Student: What is the target?

Tutor: A PaaI family thioesterase from Algiphilus, possibly just one domain. The site consists mostly of strands and loops.

Student: The target sequence is MTDNPYQTMAQRFLEAIPHNQALGIALVDLQRGRARCRLPGKPALQGDPERGLYFPSVLLTLADAASGVAFVSALNEMVSVATLDLRIDYLRPVSVAEALVVDAHCYRCSGDVGFVQCDIHAEDAGAHAARVTASFMRRATRPGAAR

The starting antibody Fv is VH: EVQLQESGPSLVKPSQTLSLTCSVTGDYGREIYLSWIRKFPGNKLEYMGYIYYEDDIAYHPSLKSRISITRDTSKNQYYLQLNSVTTEDTATYYCASRYHKVWGAGTTVTVSS VL: DIVLTQSPATLSVTPGDSVSLSCRASQSANTNLHWYQQKSHESPRLLIKYTNELASGIPSRFSGSGSGTDFTLSINSVETEDFGMYFCQQHTFSSSTFGGGTKLEIK

Backbone model:
């Protein structure tokens, strides 16, 4: 049985934040509790124009977006969520000539809190760019919000 | 950029273990998201599996009982072992990066007595 | 497992013809469907990423379309260098598989 409620909800979640749309973050795969997002490289995303490398905050934004999607996917309902904590280990710089791909996995939900792990890699060569751990809180569903 | 090169025997006898090495050179060094793919004589491609950071390893289900993918980051090398080979394992073996933009040249292995 | 079925198995054309190659997935692959070309004695070459994104260095006569279970690779005005094998591949969390291939050959 194939069911697609996660895709619509996850896409709306990703699109609700103008910053994510301005960056061009796209959802490319989804499973309950797991999300893969992609960021095509652009010159506007570089933090070092001499070397053409991604500004580190771009990786953080990508991880936060993908982690939120993974958590919402694990909850399987239309709720907003908030980042509680996010730790990123930058492993190596990446050229904006390559797209970035993040794999996010919500590996534990405990009450209203979800715990997510991400890995970011450079698309073409597969170089491991960052490791992320994060936690998120679901917010109370407003009456009628599901409509 | 990143370059990949396969090496290993061109002939292996049935029931033996096939062992191949992928050497990685270039800017992305020791740890990359690396896959093994093989091409059979009939032009059919099979994704064999991958290895990524810290024991993130996955294998194609049909190979799971006899395949091992490992690495040695001090040598920038990745390894494929395939146990108990038969003539149906005759193929050209490739290592490749994520989404297979970067490929090695391939190494042809014949399994024959 | 997601099975990818490519059709036709062989397509014979004259240079200058425009062609479409089909890849059908047994389950939805969303847009995570990629296309490769492989010429004799060469490694595969990535043509199209994520259904419709042209890989760097690939001529614009190649294009991709589709979603879900039905995907198409189009070549507008085939050139002599385009003859060879074409494969689709999917990468979902559940699996990574290749289609059986389409051979594009000169008529």
């Amino acid at each position: 049985m194939t069911d697609n409620p996660y895709q619509t909800m996850a896409q709306r979640f990703l699109e609700a934040i103008p910053h994510n749309q301005a960056l061009g973050i796209a959802l490319v795969d989804l499973q309950r509790g797991r999300a893969r997002c992609r960021l095509p490289g652009k010159p506007a995303l570089q933090g070092d124009p001499e070397r053409g490398l991604y500004f580190p905050s771009v990786l953080l934004t990508l991880a936060d977006a993908a982690s939120g999607v993974a958590f919402v996917s694990a909850l399987n309902e239309m709720v907003s969520v908030a980042t509680l904590d996010l730790r990123i280990d930058y492993l190596r710089p990446v050229s904006v000539a390559e797209a970035l791909v993040v794999d996010a996995h919500c590996y534990r939900c405990s009450g209203d809190v979800g715990f997510v792990q991400c890995d970011i890699h450079a698309e073409d060569a597969g170089a491991h760019a960052a490791r992320v751990t994060a936690s998120f809180m679901r917010r109370a569903t407003r009456p009628g919000a599901a409509r | 950029e990143v370059q990949l090169q396969e090496s290993g025997p061109s002939l292996v006898k049935p029931s033996q273990t096939l062992s191949l090495t992928c050497s990685v050179t270039g800017d992305y060094g020791r740890e990359i998201y690396l896959s093994w793919i093989r091409k059979f004589p009939g032009n059919k491609l099979e994704y064999m599996g991958y290895i990524y950071y810290e024991d993130d390893i996955a294998y194609h289900p049909s190979l799971k009982s006899r395949i091992s993918i490992t690495r040695d980051t001090s040598k920038n090398q990745y390894y494929l072992q395939l146990n108990s080979v038969t003539t149906e394992d005759t193929a050209t073996y490739y290592c490749a990066s994520r989404y297979h933009k970067v490929w090695g040249a391939g190494t042809t292995v014949t399994v024959s007595s | 497992d997601i099975v990818l079925t490519q059709s036709p198995a062989t397509l014979s054309v004259t240079p200058g013809d425009s062609v479409s190659l089909s890849c059908r997935a047994s389950q939805s692959a969303n847009t995570n469907l990629h296309w490769y070309q492989q010429k004799s004695h060469e490694s595969p070459r990535l043509l199209i990423k994520y259904t419709n994104e042209l890989a760097s260095g690939i001529p614009s006569r190649f294009s991709g379309s589709g979603s879900g279970t039905d995907f198409t690779l189009s070549i507008n005005s085939v050139e002599t260098e385009d003859f060879g094998m074409y494969f689709c591949q999917q990468h979902t969390f559940s699996s990574s598989t290749f289609g059986g291939g389409t051979k594009l050959e000169i008529k």

Tutor: Structures and binding outcomes here are all computed, not measured. Numbering is sequential along each chain, and residues without a heavy-chain or light-chain label are the target's.

Student: One candidate combines heavy-chain Glu31Asp and Tyr33Ala with light-chain Asn32Ser. The tyrosine packs on His121 and bonds backbone to backbone with Gly126; the others make only glancing contacts. How does it rank?

Tutor: Above the start in predicted binding, becoming the running best. The aspartate forms a salt bridge with Arg92, the alanine keeps the backbone bond, and the serine hydrogen-bonds to Val28's backbone. Shorter side chains may fit more closely, though none earns individual credit.

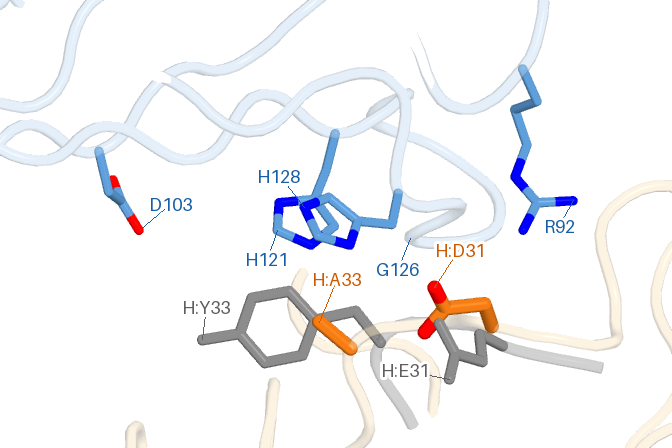
Heavy-chain Tyr33Ala and Glu31Asp near Arg92, His121 and Gly126, with old side chains gray, new ones orange and target residues blue. In every panel, a dashed line is a polar contact in that particular model; some don't hold up in repeat predictions, and the text doesn't count them.

Student: Heavy-chain Tyr53, in CDR-H2, contacts His128 and Arg131. Should Tyr53Asp be avoided?

Tutor: Not necessarily; it's predicted to be neutral. A salt bridge with Arg131 apparently offsets the ring's lost contacts.

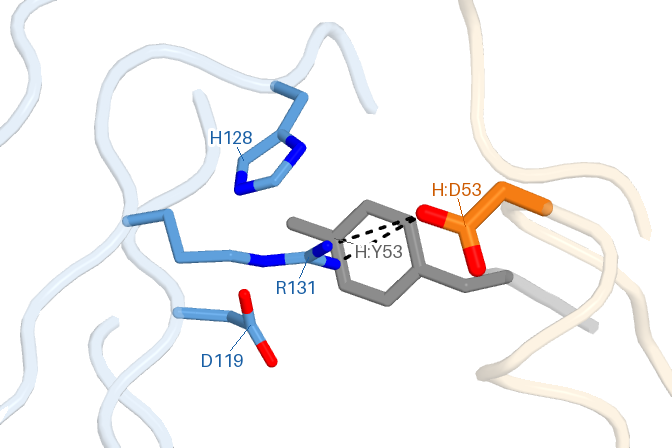
Heavy-chain Tyr53Asp near His128 and Arg131.

Student: Light-chain Asn30, in CDR-L1, hydrogen-bonds to Gln7 and Asp29. True or false: Asn30Val weakens binding.

Tutor: False; it's expected to bind about as well. Valine packs against Gln7, Val28 and Asp29, seemingly an even trade.

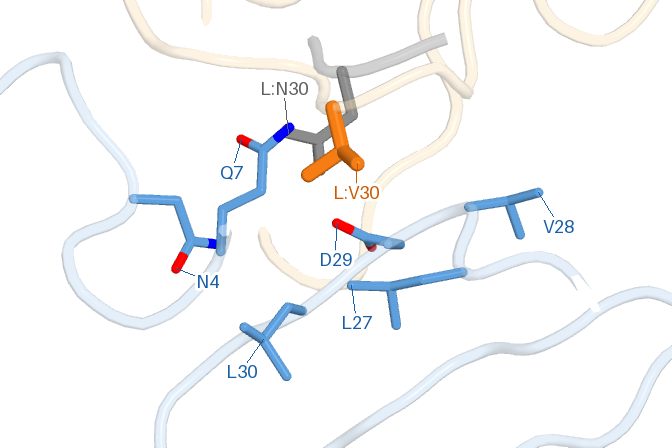
Heavy on nearby contacts, the view shows light-chain Asn30Val with Gln7, Val28 and Asp29.

Student: Heavy-chain Ile32, in CDR-H1, rests on Gly126 and Ala127. Which way does binding move with Ile32Phe?

Tutor: Downward, by prediction. Phenylalanine only grazes Ala125, and heavy-chain Ala33 loses its bond to Gly126. The ring is probably too bulky here.

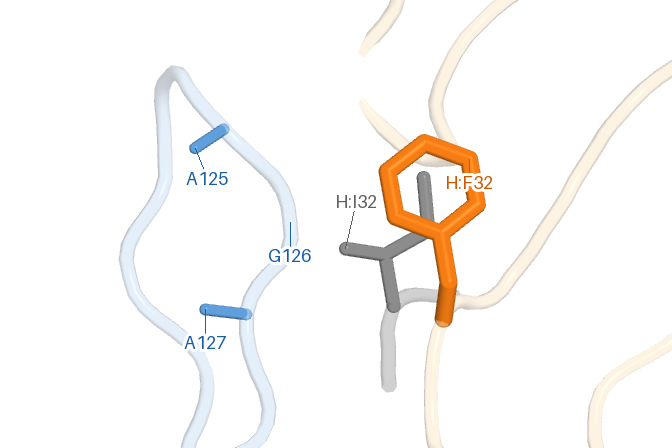
Heavy-chain Ile32Phe near Ala125, Gly126 and Ala127.

Student: Light-chain Thr31 just brushes Val28. Where does Thr31Val rank?

Tutor: Level with the running best in the predictions. Valine packs on Val28, but this similarly sized side chain seems to add little.

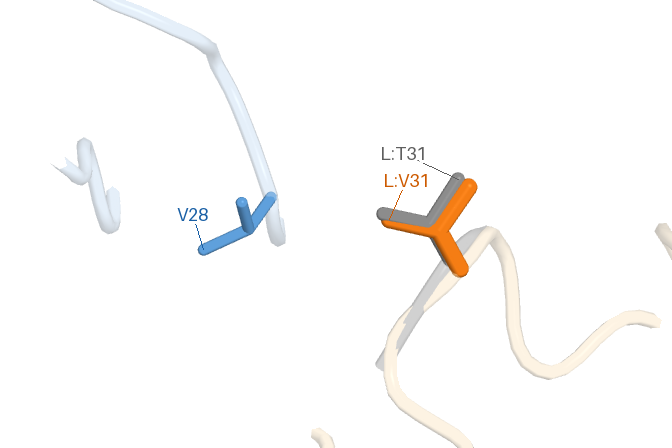
Light-chain Thr31Val beside Val28.

Student: Take heavy-chain Tyr28Ser and Ile32Phe with light-chain Ser32Asn. The old residues contact Arg92 and Ala127, Gly126 and Ala127, and Val28's backbone, respectively. Should we avoid this?

Tutor: Yes, predicted binding drops sharply. The new serine finds no stable contact, the others barely reach the target, and backbone bonds to Asp124 and Gly126 disappear. Lost packing and hydrogen bonds probably compound the phenylalanine's cost.

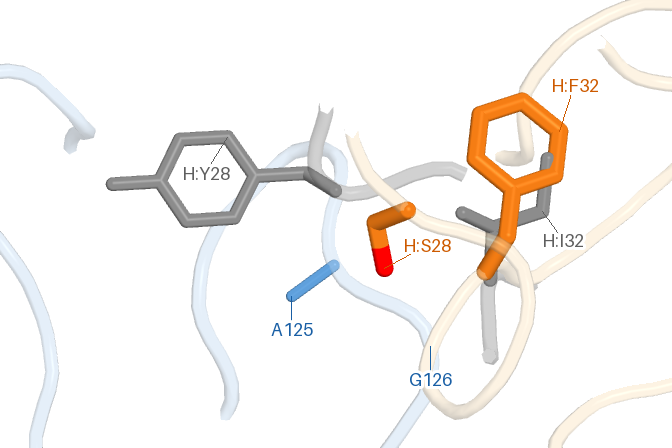
Heavy-chain Tyr28Ser and Ile32Phe near Ala125 and Gly126, with the old binder overlaid on the new pose.

Student: Now heavy-chain Val102Arg with light-chain Asn30Gln and Phe93Gln. The valine skims Asp124 and Ala125, the asparagine bonds to Gln7 and Asp29, and the phenylalanine covers Asp29 to Gln31, Arg34 to Arg36, and Asp103. True or false: binding suffers.

Tutor: True, it's predicted to bind far less well. No reliable pose emerges, so blaming the lost ring is only a guess.

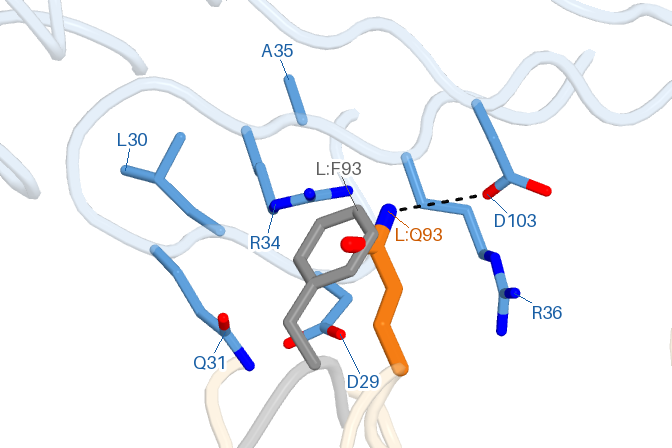
Light-chain Phe93Gln near Leu30, Arg34 and Arg36.

Student: Which direction with heavy-chain Ile32Leu and Tyr53Glu plus light-chain Ser28Asn? The isoleucine contacts Gly126 and Ala127, the tyrosine His128 and Arg131, and the serine faintly Thr2 and Asp3.

Tutor: Predicted binding stays flat. Leucine packs on Ala125, glutamate pairs with Arg131, and asparagine bonds to Gln7. These may balance the packing that heavy-chain Tyr28 loses.

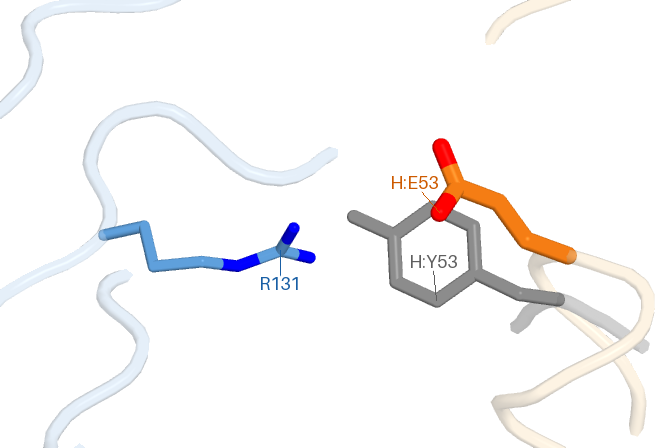
Heavy-chain Tyr53Glu near Arg131, with the old binder overlaid on the new pose.

Student: How do heavy-chain Ala33Asp, Ser97Arg and Tyr99Leu rank together? The alanine bonds to Gly126, the serine to Asp124's backbone, and the tyrosine lies against Val101 and Glu123.

Tutor: Below the running best, as modelled. Neither new charge finds a steady partner, and leucine only grazes His121. Together they probably loosen the hold on the loop from Glu123 to Gly126.

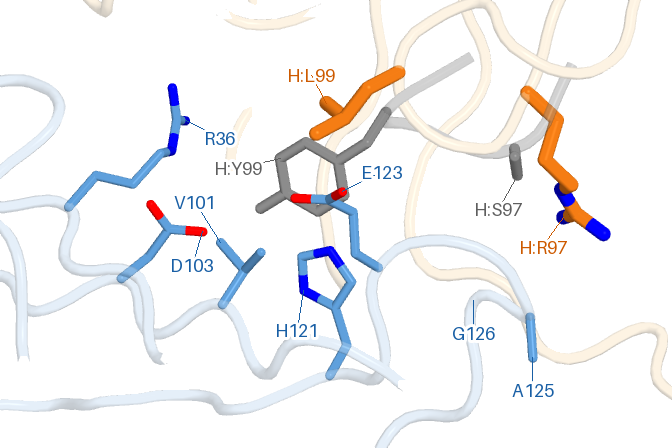
Heavy-chain Tyr99Leu and Ser97Arg near Val101, His121 and Glu123.

Student: Consider heavy-chain Tyr53Asp with light-chain Asn30Val and Thr31Lys. These give up side chains touching His128 and Arg131, Gln7 and Asp29, and, lightly, Val28. Should this be avoided?

Tutor: No, it boosts predicted binding and becomes the running best. The aspartate has no stable contact, the valine packs as it did alone, and light-chain Lys31 and Ser32 both bond backbone to backbone with Val28. That pairing may explain the gain. The first two substitutions are neutral separately, but lysine is never tested alone.

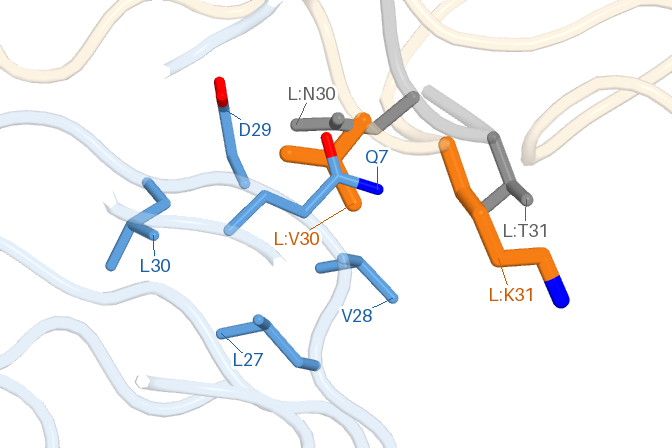
Light-chain Asn30Val and Thr31Lys near Gln7, Val28 and Asp29.

Student: Light-chain Phe93, in CDR-L3, still spans Asp29 to Gln31 and Arg34 to Arg36. True or false: Phe93Asp weakens binding.

Tutor: True, and the predicted loss is large. Aspartate pairs with Arg36 but sits near the like-charged Asp103, and both backbone pairings with Val28 vanish. One salt bridge apparently cannot replace broad aromatic packing.

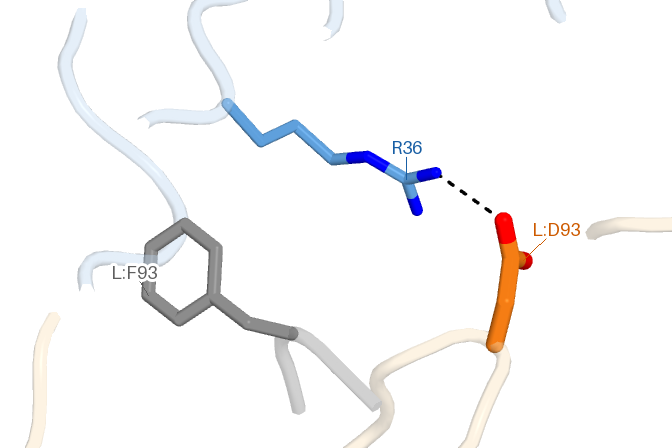
Light-chain Phe93Asp near Arg36, with the old binder overlaid on the new pose.

Student: Next come heavy-chain Asp31Leu and Tyr52Trp with light-chain Val30Ile. The aspartate pairs with Arg92, the tyrosine packs on His128, and the valine on Gln7, Val28 and Asp29. Which way does binding go?

Tutor: Downward, in the predictions. Tryptophan bonds to Gly126's backbone and isoleucine adds Leu30, but leucine cannot keep the salt bridge, and heavy-chain Ser97 and Arg98 lose hydrogen bonds. Those losses plausibly outweigh the gains.

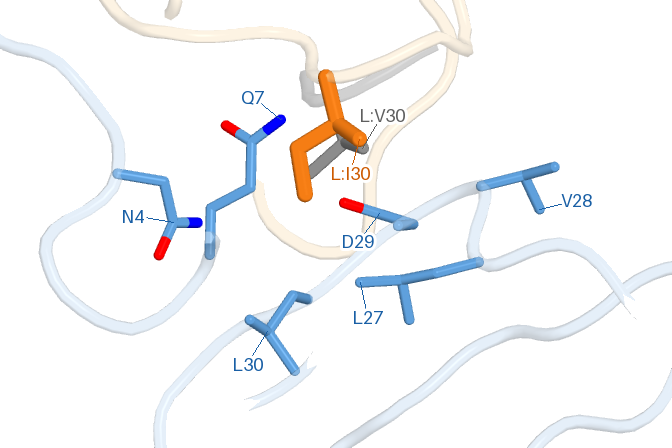
Light-chain Val30Ile near Gln7, Val28, Asp29 and Leu30.

Student: Where would heavy-chain Asp31Glu and Tyr99Asp with light-chain Tyr50Leu rank? The aspartate pairs with Arg92, both tyrosines pack on Glu123, and they hydrogen-bond to His121 and Glu123, respectively.

Tutor: Far below the running best in predicted binding. Glutamate misses Arg92, leucine packs on Val28 and Arg38 but loses Glu123, and the new aspartate lies near Asp124. Repulsion probably adds to the lost contacts.

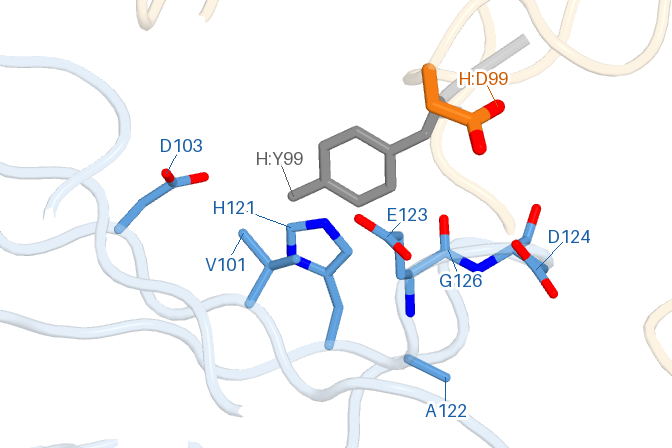
Heavy-chain Tyr99Asp near His121, Glu123 and Asp124.

Student: Heavy-chain Lys101, in CDR-H3, forms a salt bridge with Asp124. Should Lys101Gly be avoided?

Tutor: Not necessarily; the computed effect is neutral. Glycine scarcely contacts Asp124, so that bridge looks dispensable.

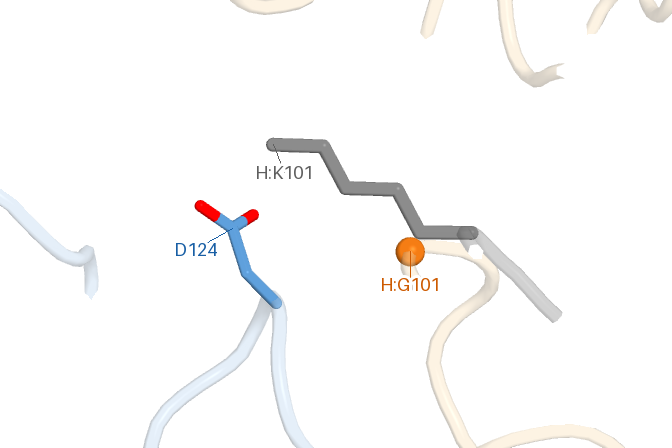
Heavy-chain Lys101Gly beside Asp124.

Student: Try heavy-chain Tyr52Trp and Ser97Gln with light-chain Tyr50Ile. The old residues contact His128, Asp124 and Ala125, and Val28, Arg38 and Glu123, respectively. True or false: binding falls.

Tutor: True, it's expected to bind less well. Tryptophan adds contacts with His121 and Gly126, and glutamine keeps the bond to Asp124's backbone, but isoleucine loses Glu123. That lost hydrogen bond is one plausible cause.

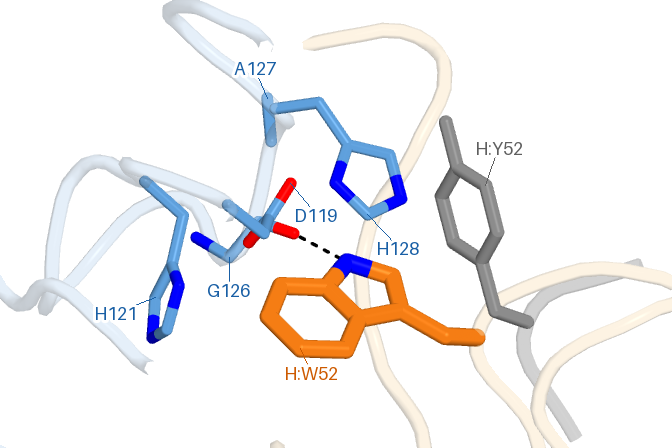
Heavy-chain Tyr52Trp near His121, Gly126 and His128, with the old binder overlaid on the new pose.

Student: Light-chain Val30 sits against Gln7, Val28 and Asp29. Which direction with Val30Ile alone?

Tutor: Neither; predicted binding holds steady. Reaching Leu30 adds no evident benefit, which suggests the heavy-chain substitutions caused the earlier drop with this isoleucine.

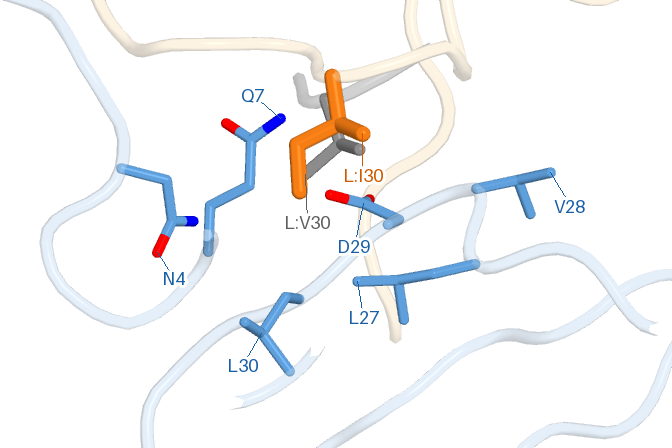
Light-chain Val30Ile beside Val28, Asp29 and Leu30.

Student: Heavy-chain Tyr52, in CDR-H2, packs on His128. How does Tyr52Asp rank?

Tutor: Above the running best in predicted binding, so it is kept. Aspartate hydrogen-bonds to His128, heavy-chain Asp53 now reaches Arg92, and heavy-chain Ser97 lets go of Asp124 and Ala125. Removing the ring may let this acidic loop settle against the target's arginines.

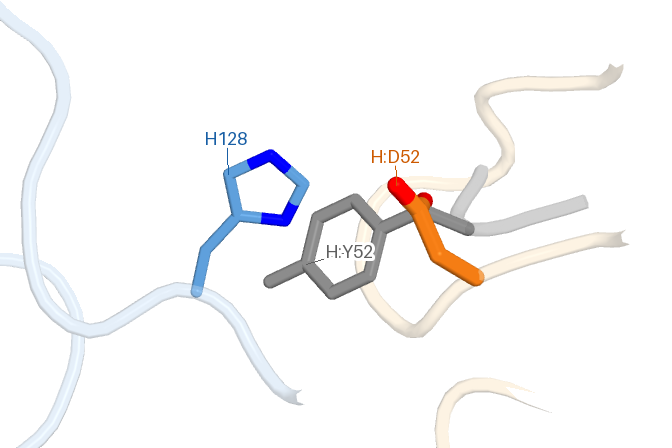
Heavy-chain Tyr52Asp beside His128.

Student: Which design is best overall?

Tutor: That one, predicted to bind far better than the start, with a confidently modelled interface. It carries heavy-chain Glu31Asp, Tyr33Ala, Tyr52Asp and Tyr53Asp, plus light-chain Asn30Val, Thr31Lys and Asn32Ser.

Its sequence is VH: EVQLQESGPSLVKPSQTLSLTCSVTGDYGRDIALSWIRKFPGNKLEYMGYIDDEDDIAYHPSLKSRISITRDTSKNQYYLQLNSVTTEDTATYYCASRYHKVWGAGTTVTVSS VL: DIVLTQSPATLSVTPGDSVSLSCRASQSAVKSLHWYQQKSHESPRLLIKYTNELASGIPSRFSGSGSGTDFTLSINSVETEDFGMYFCQQHTFSSSTFGGGTKLEIK

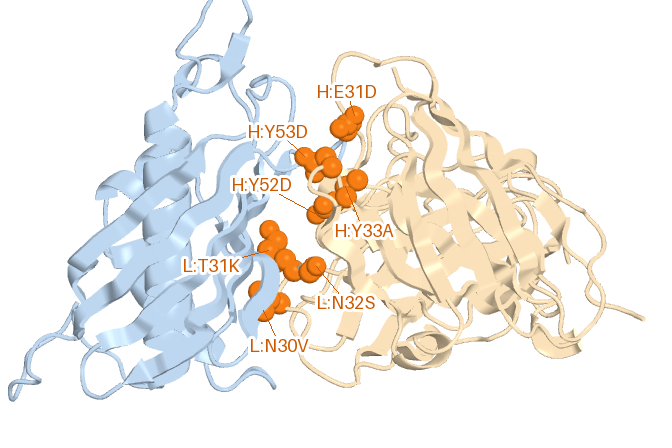
The final complex, with the target pale blue, the binder pale orange and side chains that differ from the start as orange spheres.

Student: So what does this target want?

Tutor: The predictions favor acidic residues facing Arg92, His128 and Arg131, supplied by heavy-chain Asp31, Asp52, Asp53, Glu54 and Asp56. They favor an aromatic ring at light-chain 93 across the strands, and backbone pairing of light-chain 31 and 32 with Val28, beside valine or isoleucine at light-chain 30. Tyrosines at heavy-chain 99 and light-chain 50 seem worth keeping around Glu123, though they are only replaced in combinations.

The predictions disfavor phenylalanine at heavy-chain 32, trading the light-chain 93 ring for a charge and, less certainly, placing an acid near Asp124 or giving up the Arg92 salt bridge.